Biochemist: The target is a prolyl aminopeptidase from Actinomycetes: MQTDSGWVDVPHARIYWEATGNPDGFPVLYLHGGPGSSLGQGGYRKRHDPRRFLTVGLDQRGCGRSTPAAYEDLDHLHDNTTQTLVQDIEAVRKHLGIEQCIVTGAS

The starting antibody Fv, numbered sequentially along each chain, is: VH: EVQLQQSGTVLARPGTSVKMSCKASGYKYTNNRIHWVKQRPGQGLEWIGSININNGRANYKQKFKGKAKLTAVTSASTAYMEVNSLTNEDSAVYYCTRLDVEELKAYWGQGTLVTVSA VL: DIQMTQTTSSLSASLGDRVTIGCRASQDIDDYLNWYQQKPDGAVRLLIYYADSLGSGVPSRFSGSGSGTHFSLTISNLEQEDIGTYFCHQLYTYSRTFGSGTKLEIK

Structural biologist: Every structure and outcome here reflects a computed view of the interface, not a laboratory measurement.

Biochemist: The first variant has V to Q at VH position 101 and Y to E at VL position 32. Would it be worth keeping?

Structural biologist: VH V101 rests against target D24, G25 and R52, with a backbone hydrogen bond to R52, while VL Y32 contacts target M1 and R51. No, predicted binding declines sharply. The variant cannot be placed reliably, but both substitutions plausibly sacrifice nonpolar packing surface.

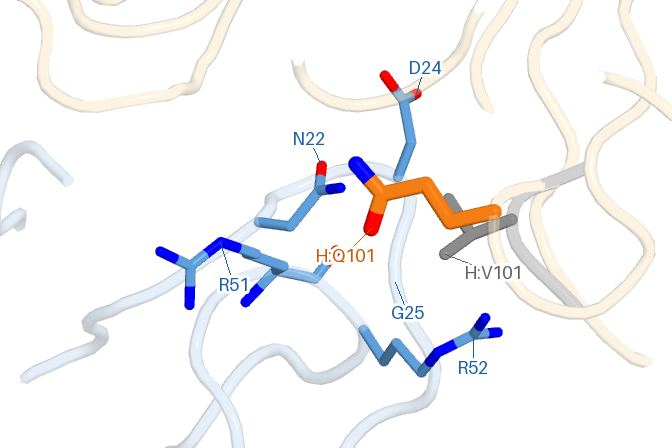
V to Q at VH position 101, overlaid on the parent pose near target D24, G25 and R52, with the old side chain gray, the new orange and target residues blue. These views use one predicted model apiece and draw its polar contacts as dashes; the description keeps to bonds found in a majority of the models.

Biochemist: Could E to L at VH position 102, with Y to W at VL position 32, weaken the interaction?

Structural biologist: VH E102 only grazes target F26 and R52, and VL Y32 lies against target M1 and R51. Weakening is unlikely; binding is predicted to strengthen, so this becomes the parent sequence. VH L102 packs against target F26, and VL W32 covers target M1, N22 and P50. Better hydrophobic packing probably helps, though neither substitution can take sole credit.

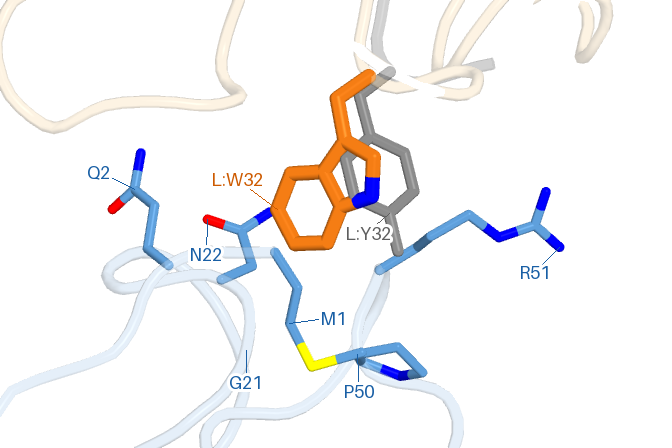
Y to W at VL position 32, near target M1, N22, P50 and R51.

Biochemist: What happens with R to Y at position 33 and N to Q at 55 in VH, plus L to H at 91 and T to S at 93 in VL?

Structural biologist: VH R33 contacts target P23, and VH N55 hydrogen-bonds to the backbone of target H95 and L96 while touching G97. VL L91 has no stable contact, and VL T93 makes a backbone hydrogen bond to target Q2. Predicted binding falls steeply, so the parent sequence stays. No dependable pose emerges; glutamine may be too long for those backbone bonds, but any of the four could be responsible.

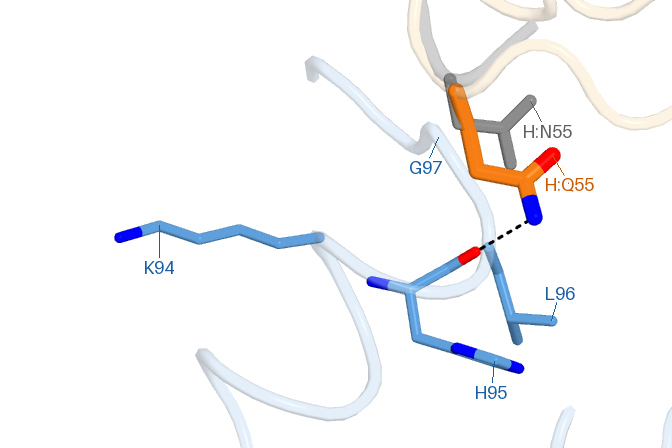
N to Q at VH position 55, near target H95, L96 and G97.

Biochemist: VH L102 sits against target F26. Would L to V at that position be worth adopting?

Structural biologist: Not especially; predicted binding barely changes, and leucine stays. Valine just brushes target R52, while VH T30 picks up target F26, which may compensate for the shorter side chain.

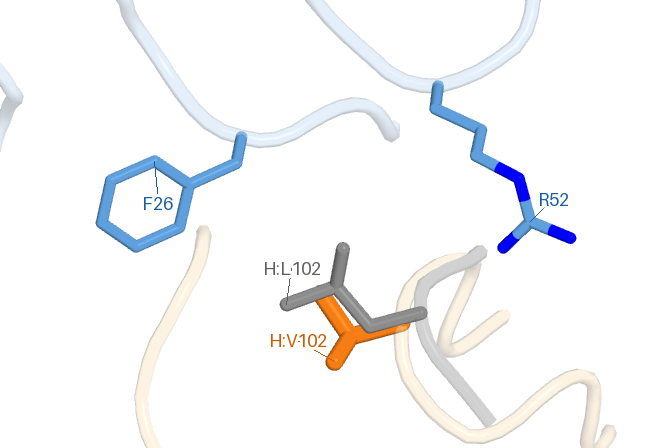
L to V at VH position 102, near target F26 and R52.

Biochemist: Take N to Q at position 31 and N to D at 55 in VH, with L to I at 91 and Y to K at 92 in VL. Could they weaken binding?

Structural biologist: VH N31 contacts target D24 and bonds to its backbone, as VH N55 does to the backbone of target H95 and L96. VL L91 lacks a steady partner, and VL Y92 skims target M1 and Q2. Yes, modelled binding is far weaker, and none is kept. The pose is uncertain. Aspartate cannot donate hydrogen bonds to backbone carbonyls as asparagine can, which is one possible cause.

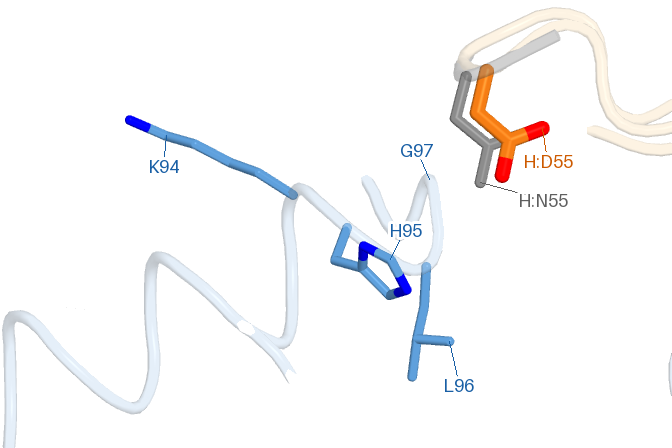
N to D at VH position 55, near target H95, L96 and G97.

Biochemist: What happens with N to Y at VH position 55 alone, where asparagine bonds to that same target backbone?

Structural biologist: Predicted binding decreases, so asparagine stays. Again there is no trustworthy pose, but this substitution is isolated. Together with the glutamine and aspartate variants, it suggests that a short, neutral amide suits this site.

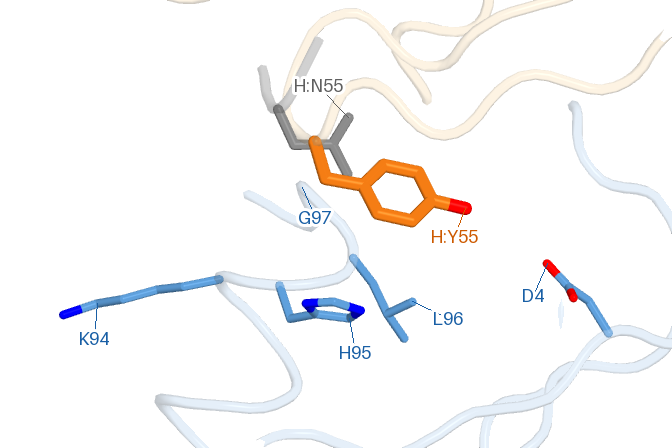
N to Y at VH position 55, near target D4, H95, L96 and G97.

Biochemist: Would K to T at VH position 28 be worth adopting alongside S to E at 53, T to N at 93 and R to Y at 96 in VL?

Structural biologist: VH K28 and VL S53 make no lasting contact. VL T93 has its backbone bond to target Q2, and VL R96 forms a salt bridge with target D24. Yes, predicted binding improves, and all four enter the parent sequence. VL E53 pairs with target R52, VL Y96 hydrogen-bonds to target Q2, and VL N93 grazes it; VH T28 has no steady partner. The new interactions may together outweigh those surrendered.

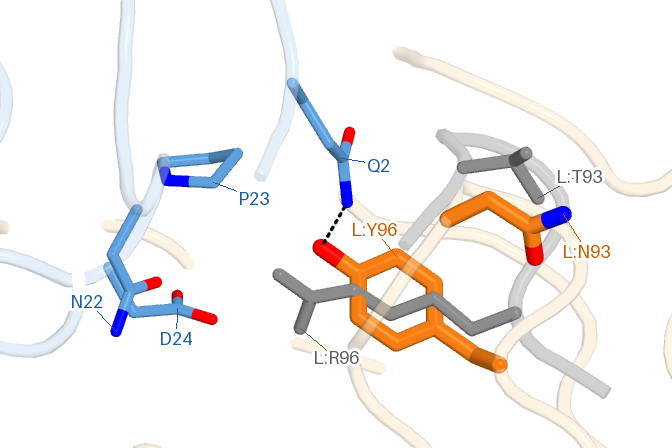
R to Y at VL position 96 and T to N at VL position 93, near target Q2, P23 and D24.

Biochemist: Could V to I at VH position 101, with N to L at VL position 93, weaken the interaction?

Structural biologist: VH V101 nestles against target D24, G25 and R52, and VL N93 brushes target Q2. Yes, binding is expected to weaken, so neither carries forward. VH I101 loses target G25 and the backbone bond to R52, while VL L93 has no stable contact. Contacts from VH H35 to target D24, VH L104 to target R52 and VL Y96 to target Q2 also disappear. Isoleucine may crowd a snug site, though leucine could contribute too.

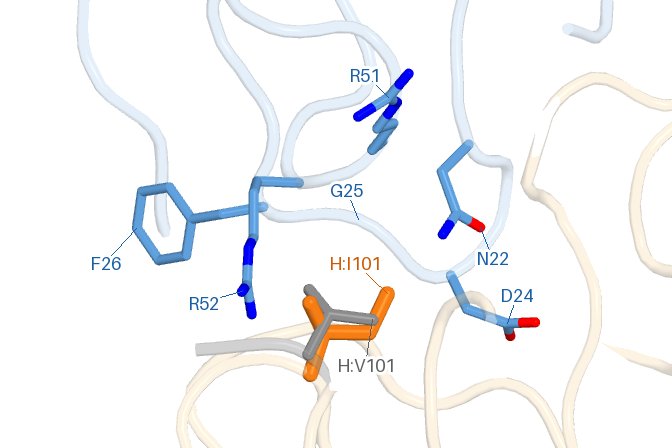
V to I at VH position 101, near target D24, G25 and R52.

Biochemist: VH I53 has no consistent target contact. What happens with I to M at that position?

Structural biologist: Predicted binding increases, and methionine joins the parent sequence. It makes no steady contact either, but VH R33 gains a salt bridge with target D24, and VH N31 trades its contacts with target D24 for packing against P27. The effect is probably indirect, perhaps through repositioning of the neighbouring loop.

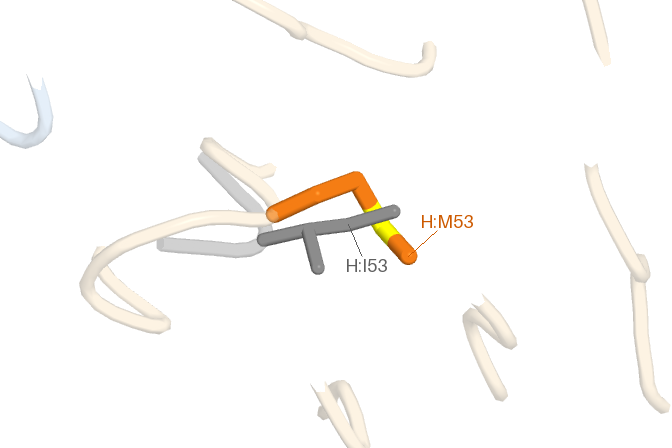
I to M at VH position 53, with no target residue close enough to show.

Biochemist: Consider Y to Q at position 27 and L to H at 99 in VH, with E to D at 53 and N to S at 93 in VL. Are they worth keeping?

Structural biologist: VH Y27 hydrogen-bonds to target Q100, and VH L99 grazes target D24. VL E53 now bridges target R51 and R52, while VL N93 skims target Q2. No, computed binding declines. VH H99 packs against target D24 and VL S93 still skims target Q2, but VH Q27 loses its bond and VL D53 reaches only target R52. VL Y49 also loses its hydrogen bonds. Shorter reach at VH 27 and VL 53 may be partly responsible.

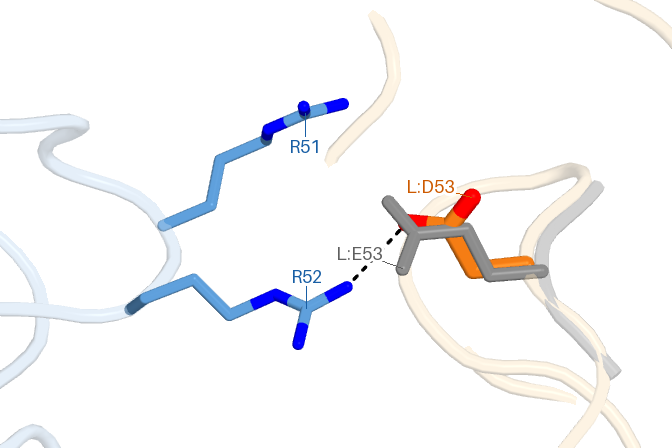
E to D at VL position 53, near target R51 and R52.

Biochemist: VL N93 only brushes target Q2. Could N to T at that position weaken binding?

Structural biologist: Yes, the predicted weakening is large, so asparagine stays. Threonine brushes target Q2 too. Elsewhere, VL W32 loses target R51 and VL Y92 loses its backbone bond with target M1, while VL L91 and Y94 gain contacts with target Q2 and P23, respectively. These mixed shifts do not readily explain so large a drop.

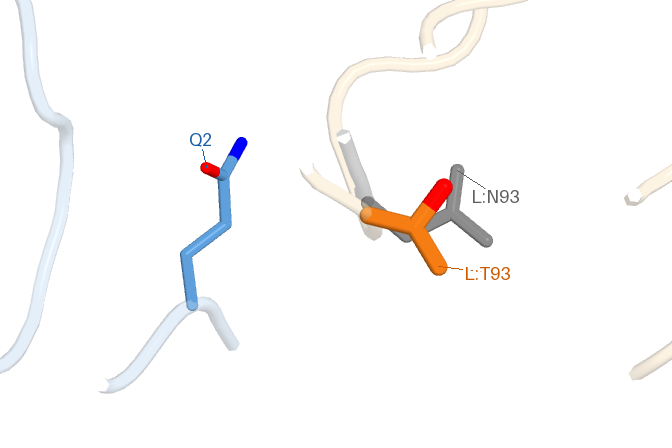
N to T at VL position 93, near target Q2.

Biochemist: Suppose VH takes N to I at position 31 and R to Y at 33. What happens?

Structural biologist: VH N31 bonds to the backbone of target P23 and touches P27; VH R33 contacts target P23 and pairs with D24. Predicted binding decreases, leaving the parent sequence unchanged. Both replacements preserve the packing but lose the polar interactions, suggesting that packing alone serves this loop less well.

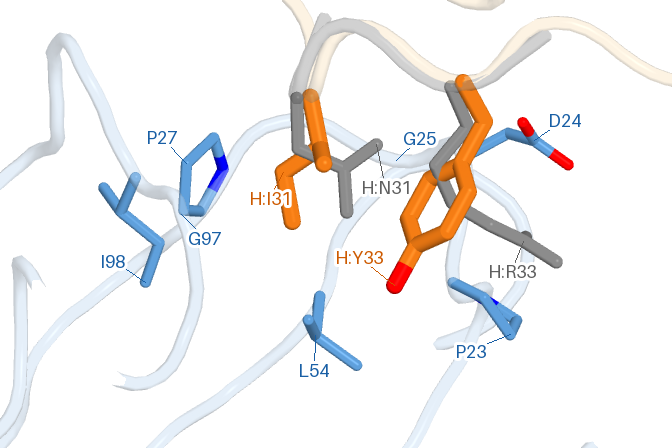
N to I at VH position 31 and R to Y at VH position 33, near target P23, D24 and P27.

Biochemist: VL Y49, in the framework, hydrogen-bonds to target N22 and the R51 backbone. Would Y to E at position 49 be worth adopting?

Structural biologist: No, modelled binding declines. Glutamate forms a salt bridge with target R52 but loses the tyrosine's bonds. Despite some new packing elsewhere, the charge pair apparently cannot replace them.

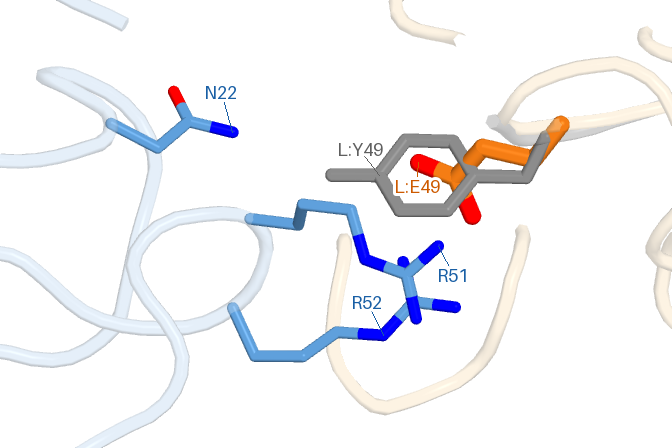
Y to E at VL position 49, near target N22, R51 and R52.

Biochemist: Could W to Y at position 32 and Y to I at 50, both in VL, weaken the interaction?

Structural biologist: VL W32 spans target M1, N22, P50 and R51. VL Y50 bonds to target N22 and the R51 backbone, and lies against R51. Yes, binding is predicted to weaken greatly, so both are dropped. Each replacement retains only packing against target R51, and VL E53 loses its bridge to that arginine. This patch seems to need broad aromatic surfaces and hydrogen bonding.

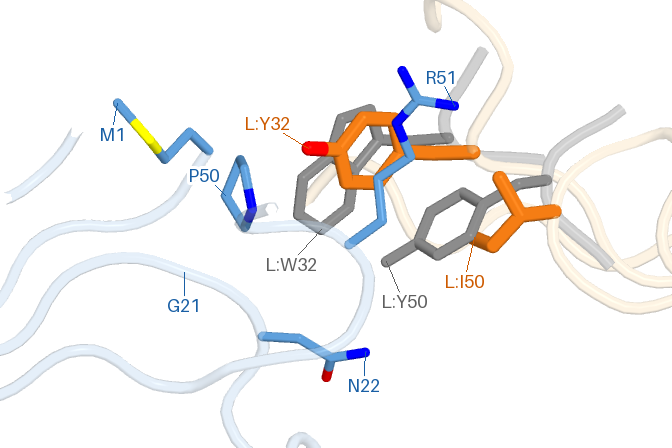
W to Y at VL position 32 and Y to I at VL position 50, near target M1, N22, P50 and R51.

Biochemist: What happens with N to L at VH position 52 and L to F at VL position 91?

Structural biologist: VH N52 bonds to the backbone of target L96 and G97 and rests against G97, while VL L91 grazes target M1 and Q2. Predicted binding drops sharply, and neither is kept. VH L52 merely brushes target L96, and VL F91 skims target Q2 and N22. VL D31 loses its bridge to target R51, and VL Y50 its bond to target N22. Leucine's inability to make side-chain hydrogen bonds probably matters, though phenylalanine may also disturb its neighbours.

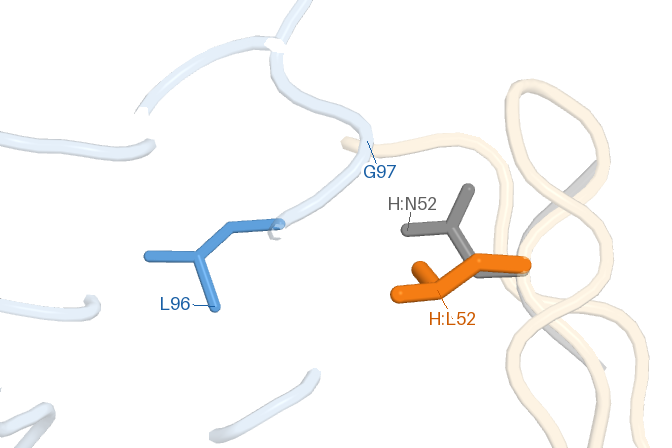
N to L at VH position 52, near target L96 and G97.

Biochemist: Which design comes out best overall?

Structural biologist: The parent sequence as it now stands: VH: EVQLQQSGTVLARPGTSVKMSCKASGYTYTNNRIHWVKQRPGQGLEWIGSINMNNGRANYKQKFKGKAKLTAVTSASTAYMEVNSLTNEDSAVYYCTRLDVLELKAYWGQGTLVTVSA VL: DIQMTQTTSSLSASLGDRVTIGCRASQDIDDWLNWYQQKPDGAVRLLIYYADELGSGVPSRFSGSGSGTHFSLTISNLEQEDIGTYFCHQLYNYSYTFGSGTKLEIK

It carries T28, M53 and L102 in VH, and W32, E53, N93 and Y96 in VL. Its predicted binding is far better than the starting design's, with moderate confidence in the interface.

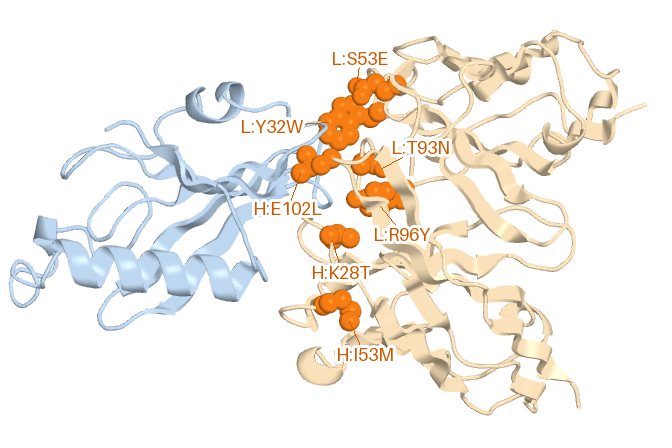
The final complex, with the target pale blue, the binder pale orange and side chains that differ from the start as orange spheres.

Biochemist: So what does this target want from a binder?

Structural biologist: The predictions favor short amides at VH 52, 54 and 55, bonding to the target backbone from H95 to G97. Around target D24, they favor VH R33 for charge pairing, H35 for hydrogen bonding and a compact V101 for packing. Leucine or valine serves at VH 102.

Target N22, R51 and R52 are best matched by aromatic VL W32, Y49 and Y50, alongside acidic VL D31 and E53, while VL Y96 bonds to target Q2. VH M53 and VL N93 are favored despite little direct contact. The changes to avoid, on these predictions, are replacing the backbone-binding asparagines, enlarging VH 101, shrinking the aromatics around target R51, and exchanging VL Y49's hydrogen bonds for another charge.